Designing a minibinder against the spermidine/putrescine-binding periplasmic protein

An exposed strand offers backbone hydrogen bonds to almost any partner, so a binder must also suit the mixture of oily, aromatic and charged side chains around it. Here a 73-residue minibinder meets that problem on the spermidine/putrescine-binding periplasmic protein of Enterobacterales. All structures and outcomes below are computed, not measured.

Target sequence: MIILYLIFGGATGIGINGEAVDPQSVTSWADFWKPEYKNSLLMMDDAREVFQVALTKLGYSGNTTDPKQIEEAYKELQKLRPNILAFNSDNPATPFIEGEVDVGMLWNGSAFVARQAGLPIEVVWPKEGGIFWMDSLAIPANAKNVERGS

Starting binder sequence: GRRIRILVRFWLDPKRPVSPAAILSLLAKVIRESDEETVVDRISDRNPKEAGILADVFIFDENGELLFSNVNN

The two are predicted to dock like this:
Amino acid sequence: MIILYLIFGGATGIGINGEAVDPQSVTSWADFWKPEYKNSLLMMDDAREVFQVALTKLGYSGNTTDPKQIEEAYKELQKLRPNILAFNSDNPATPFIEGEVDVGMLWNGSAFVARQAGLPIEVVWPKEGGIFWMDSLAIPANAKNVERGS
Amino acid sequence: GRRIRILVRFWLDPKRPVSPAAILSLLAKVIRESDEETVVDRISDRNPKEAGILADVFIFDENGELLFSNVNN
Repeated sequence: MIILYLIFGGATGIGINGEAVDPQSVTSWADFWKPEYKNSLLMMDDAREVFQVALTKLGYSGNTTDPKQIEEAYKELQKLRPNILAFNSDNPATPFIEGEVDVGMLWNGSAFVARQAGLPIEVVWPKEGGIFWMDSLAIPANAKNVERGS
Repeated sequence: GRRIRILVRFWLDPKRPVSPAAILSLLAKVIRESDEETVVDRISDRNPKEAGILADVFIFDENGELLFSNVNN
């Protein structure tokens, strides 16, 4: 059996429209909780990424399995809720390009797309760390099994 | 046989690292040792226990329909 592995890396940081917000003024995921961002933030429509924001803001591993840390992150996200304008993981650059948001979660690749459209979108890597992943695609060979064991 | 596609997303955090090579090797072993009718069930039984929540596993058929995910189970 032949298995093909394809690995892609990705990262989520803080997307900022530099025409509206000084990128130097945003250094941390914790800045999302500031009252000045009321009804203003774009978040990913992905519970894993959103929880990692809260977990890392609290000083926990984004990969935690501790139910107490997960509950703390949930309570912290409830405090964030009034600041969230929208959730989008389909085309997260689009709300920036269309002027719906100026600050939010953004993939590094989507910032490149926005800059190609002429918008000065920057990705800031928060001091707690960005959200990083590596994708692997495995395709089991559809080779006929000539033997089934025994 | 069924042609499946397995996407594994490894969330990278130095405080709680994952071993992508070990997880991929385990999945490859399960795929090699399973027939087409049981392979999804065997992956679903193994992956949550072996990967914990450090890796998201998605299994699709060749048409792109989701057969299994350990997210929100």

The binder's first strand pairs with the target strand running from Phe132 to Ala138. Every change is made in the binder, and each variant is compared with the best design so far.

The first variant changes Arg2 to Lys, Trp11 to Gln, Ala21 to Ser and Ile53 to Leu. Only Trp11 makes substantial contact, lying against target Arg48, Glu49, Ile131 and Trp133. True or false: this variant binds less well than the starting design. True, it is predicted to bind far less well. No reliable binding position emerges. Losing the large ring is the likeliest cause, though that change is not isolated.

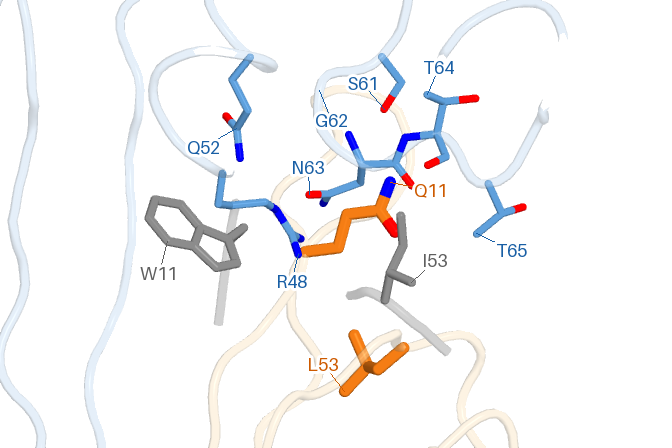
Trp11 to Gln and Ile53 to Leu, with old side chains gray, new ones orange, and target residues, including Arg48 and Asn63, blue. Throughout, dashed lines are the polar contacts of just the one model drawn; the text goes by what most predictions agree on, which may be fewer bonds.

Binder Arg5, in the first strand, only grazes target Leu137, Ala138 and Ile139. Does changing Arg5 to Ala reduce affinity? No, predicted affinity seems steady, and the starting design is retained. Alanine grazes the same residues, suggesting that the long, charged side chain adds little.

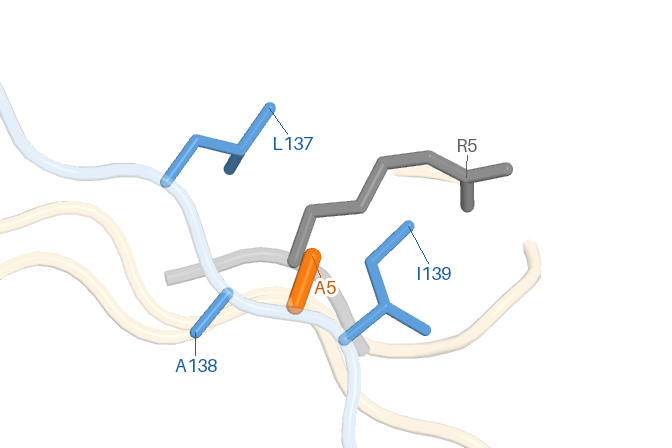
Arg5 to Ala, beside target Leu137, Ala138 and Ile139.

Pro48, in the binder's second helix, has no lasting target contact. Is changing Pro48 to Gln expected to keep, gain or lose binding? It is expected to gain, and Gln48 is carried forward. The glutamine rests against target Thr65, while binder Leu7 loses its packing with target Asp135. Both the new contact and the removal of proline from a helix may help.

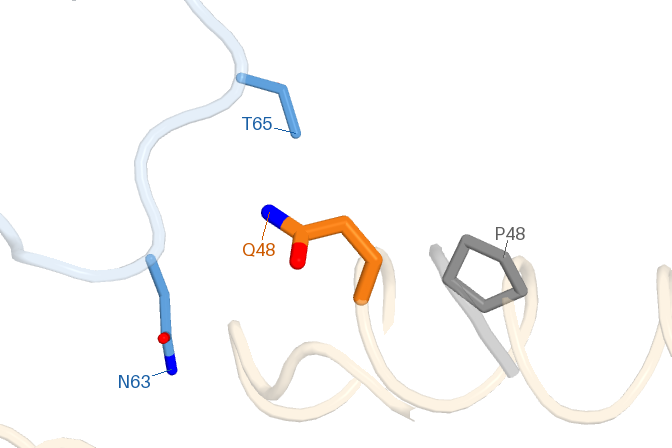
Pro48 to Gln, near target Asn63 and Thr65.

Consider Gly1 to Leu, Phe10 to His, Ala28 to Tyr and Glu33 to Gln. Only Phe10 is firmly engaged, through a backbone hydrogen bond to target Met134. True or false: these changes strengthen binding. False; predicted binding gets much weaker. His10 keeps the bond, and the others gain no firm contact. Histidine may be too polar beside methionine, but the contacts do not settle the cause.

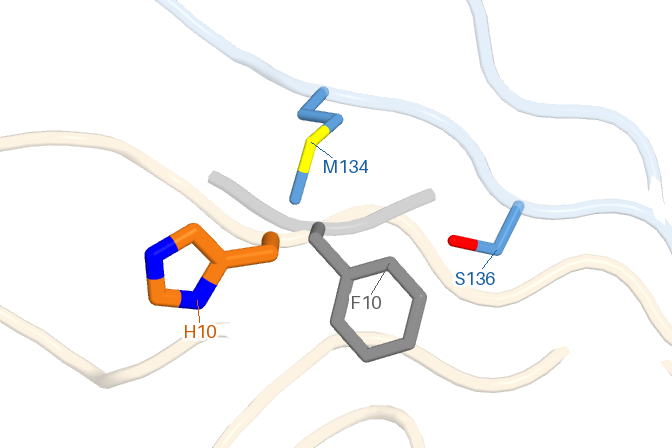
Phe10 to His, near target Met134 and Ser136.

Ile4, just before the binder's first strand, sits against target Pro140. True or false: with Ile4 to Tyr, the binder falls short of the best design so far. True, it is predicted to bind less well. Tyrosine only brushes the proline, and binder Gln48 leaves target Thr65, although binder Asp56 gains packing with target Arg48. The larger ring may fit awkwardly in this setting.

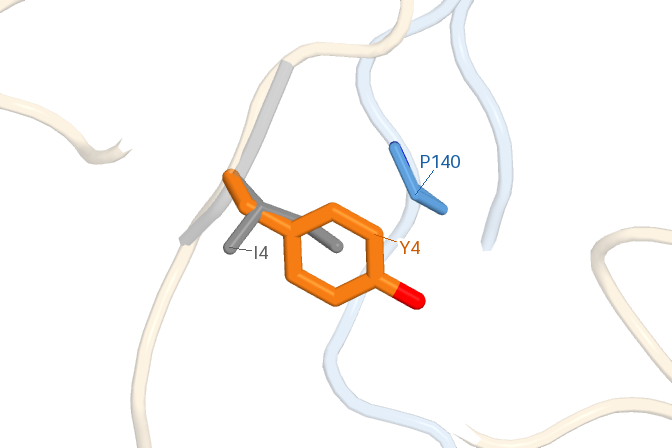
Ile4 to Tyr, beside target Pro140.

Another variant combines Gly1 to Leu, Asp13 to Asn, Arg32 to Phe and Gly52 to Leu. In the binder's loops, Asp13 hydrogen-bonds to target Ser61 and the Gly52 backbone to target Asn63; the other two make little contact. Do these changes reduce affinity? Yes, predicted affinity drops sharply. The binder cannot be placed with confidence. Leucine may forbid a backbone shape that glycine allows, though any of the changes could contribute.

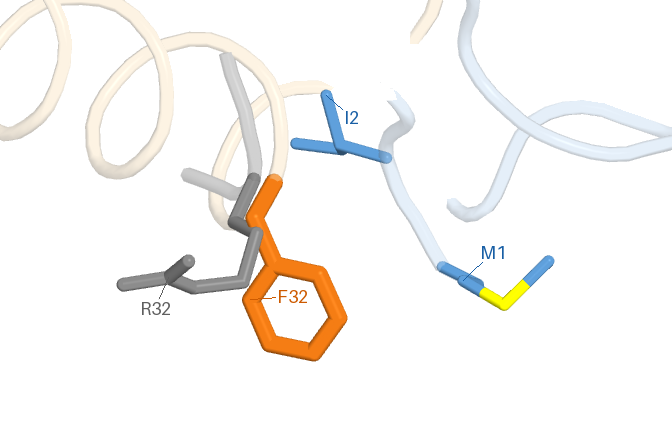
Arg32 to Phe, near target Met1 and Ile2.

Binder Phe10 pairs with target Met134, while Glu36, in the binder's second helix, has no stable partner on the target. Should Phe10 to Glu with Glu36 to Gln keep, gain or lose binding? A large loss is predicted, with no dependable model of the complex. A charge beside the nonpolar methionine is a plausible cause.

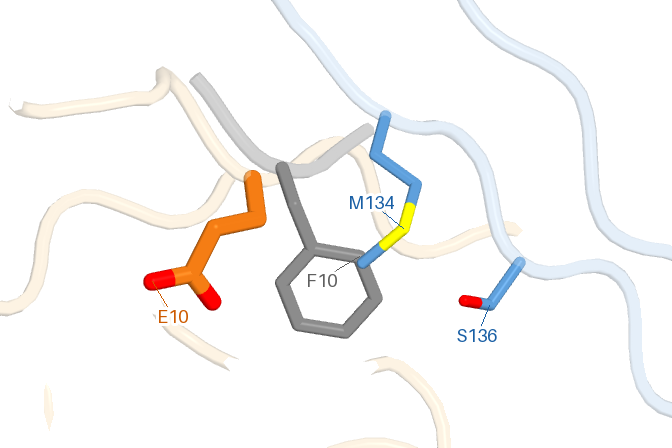
Phe10 to Glu, near target Met134 and Ser136.

Neither binder Ser34, in a loop, nor Arg42, in the second helix, consistently touches the target. True or false: Ser34 to Ala with Arg42 to Gln strengthens binding. False; modelled binding weakens. Binder Leu7, Leu27 and Ile31 gain contacts along the target strand, but Gln48 loses target Thr65. The changes may act indirectly, shifting how the helices sit.

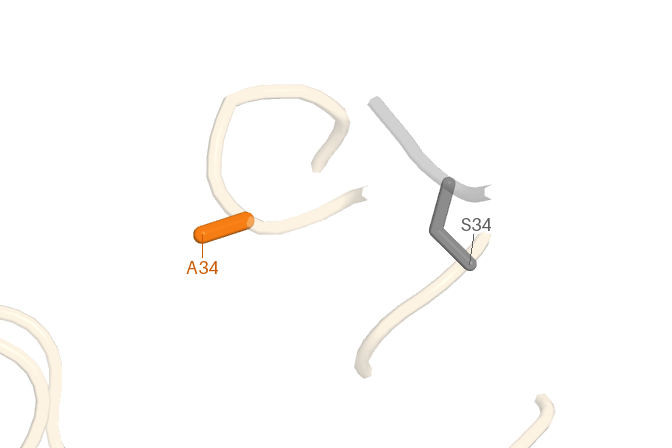
Ser34 to Ala, with no target residue close enough to draw.

Take Phe10 to Met and Leu12 to Ala. Their backbones bond to target Met134 and Phe132 respectively, and Leu12 also nestles against target Phe132 and Trp133. True or false: this variant no longer binds as well as the best design so far. True, by a wide predicted margin. Both backbone bonds survive, but Ala12 no longer reaches Trp133. Reduced nonpolar contact may explain the loss, despite added packing by binder Ile4 and Leu7.

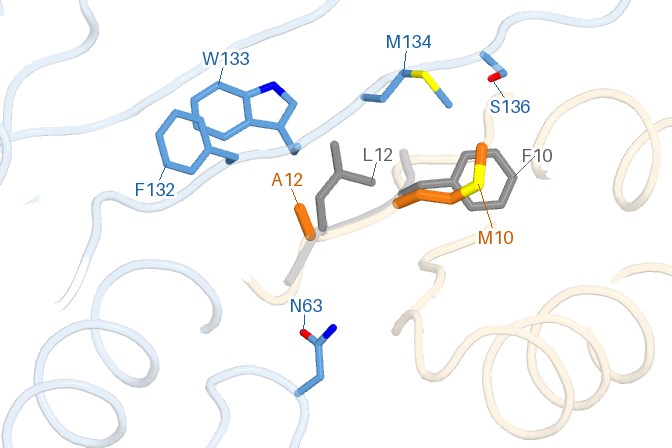
Leu12 to Ala and Phe10 to Met, near target Phe132, Trp133 and Met134.

Now take Arg2 to Met, Ile4 to Phe, Leu7 to Ser and Arg42 to His. Ile4 meets target Pro140, while the rest touch the target lightly at most. Does this combination reduce affinity? Yes, computed affinity falls greatly, and no convincing binding position is found. Serine may destabilize the strand or phenylalanine may crowd the proline; the effects cannot be separated.

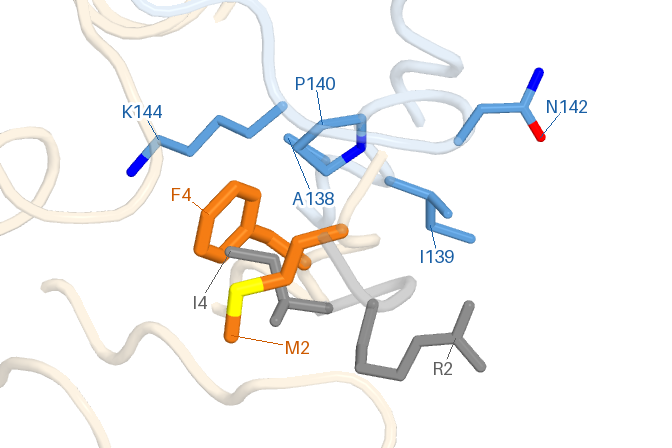
Ile4 to Phe and Arg2 to Met, near target Pro140, Asn142 and Lys144.

Binder Asp35 lies in a loop without regular target contact. Is Asp35 to Asn expected to keep, gain or lose binding? It is expected to lose a great deal. Yet Asn35 now touches target Pro140, and binder Arg3 and Leu7 also gain contacts, so the contacts do not explain the loss. The negative charge may support the binder's own fold.

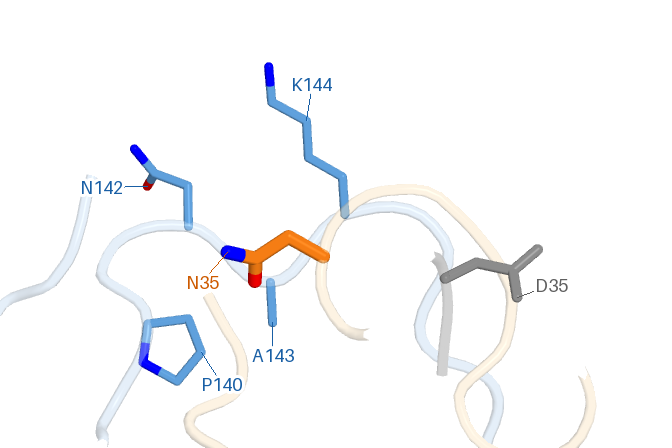
Asp35 to Asn, near target Pro140, Asn142 and Lys144.

Binder Ile4 rests on target Pro140, while Ala51, in the second helix, makes no lasting contact. True or false: Ile4 to Tyr with Ala51 to Leu strengthens binding. True, predicted binding improves, and both changes are carried forward. Tyr4 lies against the proline, Leu51 finds no steady target partner, and binder Gly52 loses its bond to target Asn63. Since Tyr4 alone did worse on the same design, Leu51 makes the difference, perhaps by improving packing within the binder.

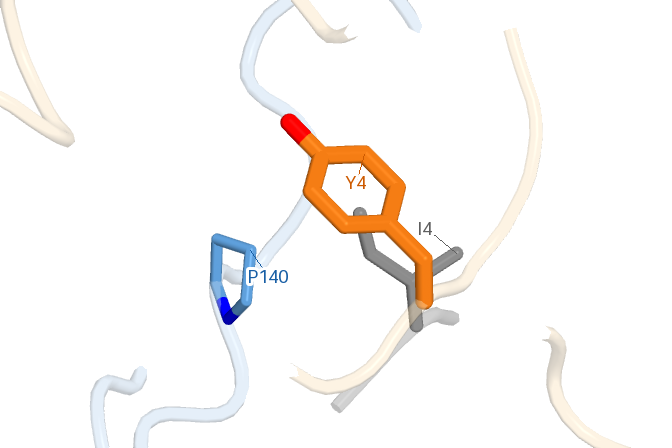
Ile4 to Tyr, next to target Pro140.

Arg9, in the binder's first strand, lies against target Trp133 and forms a salt bridge with target Asp135. True or false: with Arg9 to Leu, the binder binds less well. True, far less well by prediction, and its placement becomes uncertain. Leucine cannot pair with the aspartate's charge, which probably accounts for the loss.

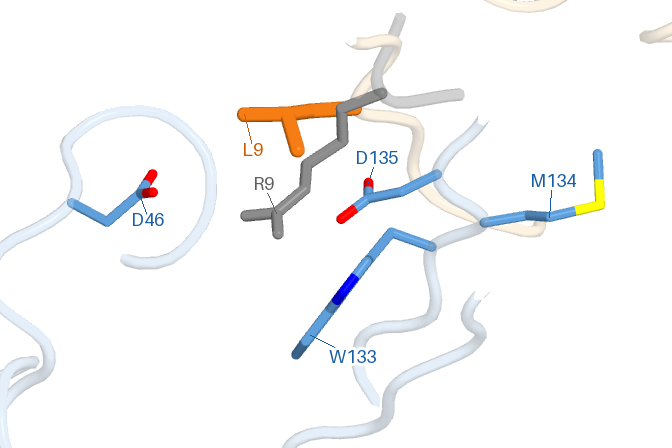
Arg9 to Leu, near target Asp46, Trp133 and Asp135.

Consider Tyr4 to Ile, Arg5 to Ala, Ile23 to Met and Ser44 to Ala. Tyr4 contacts target Pro140 and Ile23, in the first helix, contacts target Met134; the others touch little or nothing. Do these changes reduce affinity? No, predicted affinity seems to increase, and all four are kept. The new residues have the same partners, leaving the gain unexplained by contacts. Flexible Met23 may fit better, or Ala44 may steady the second helix.

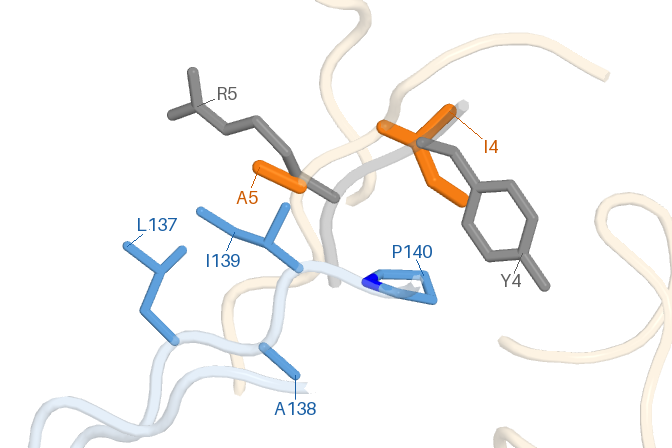
Tyr4 to Ile and Arg5 to Ala, beside target Leu137 through Pro140.

A further variant makes Leu7 to Gln, Arg9 to Lys, Ala55 to Leu and Asp56 to Ala, all in strands. Arg9 and Asp56 form salt bridges with target Asp135 and Arg48 respectively, while the others are scarcely engaged. Should it keep, gain or lose binding? A heavy loss is predicted, with no trustworthy binding position. Removing one charge pair while altering the other is a likely reason.

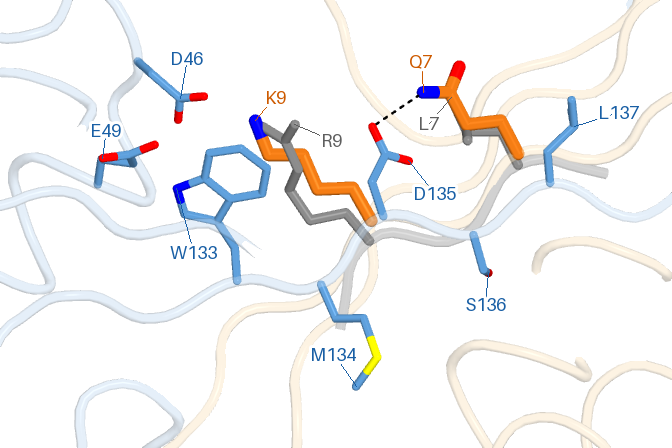
Arg9 to Lys and Leu7 to Gln, near target Trp133, Asp135 and Leu137.

Binder Arg3, near the start of the chain, has no stable contact, whereas Arg9 engages target Trp133 and Asp135. True or false: Arg3 to Lys with Arg9 to Asn strengthens binding. False; computed binding gets much weaker. Asn9 hydrogen-bonds to Asp135, but the salt bridge is gone, and neither it nor binder Leu12 packs against Trp133. A short, neutral amide seems a poor substitute for arginine.

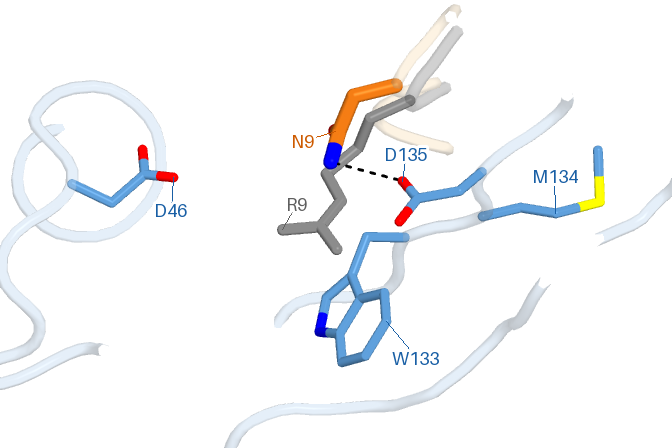
Arg9 to Asn, near target Asp46, Trp133 and Asp135.

The best design overall carries Arg5 to Ala, Ile23 to Met, Ser44 to Ala, Pro48 to Gln and Ala51 to Leu. It is predicted to bind far better than the start, with a confidently modelled interface.

Its sequence: GRRIAILVRFWLDPKRPVSPAAMLSLLAKVIRESDEETVVDRIADRNQKELGILADVFIFDENGELLFSNVNN

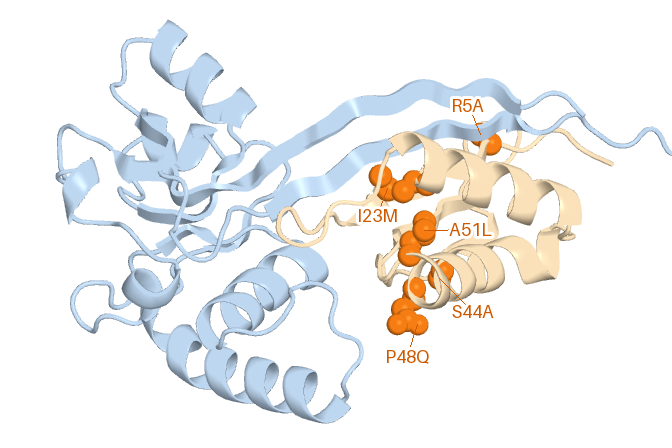
The whole final complex, with the target pale blue, the binder pale orange and side chains that differ from the start as orange spheres.

The predictions favor a binder whose Ile6, Val8, Phe10 and Leu12 backbones pair with the target strand. They favor arginine at binder position 9 for target Asp135 and Trp133. Large nonpolar side chains at binder positions 10 to 12, and an acid at 56 facing target Arg48, also seem preferred, though that evidence comes from combined changes.

Around this core, the favored binder has isoleucine at 4 against target Pro140, nonpolar first-helix residues against target Tyr5, Ile7 and Met134, glutamine at 48 against target Thr65, and leucine at 51. The predictions argue against replacing binder Arg9, putting small or polar residues at positions 10 to 12, or neutralizing binder Asp35, which appears to matter despite making no steady contact with the target.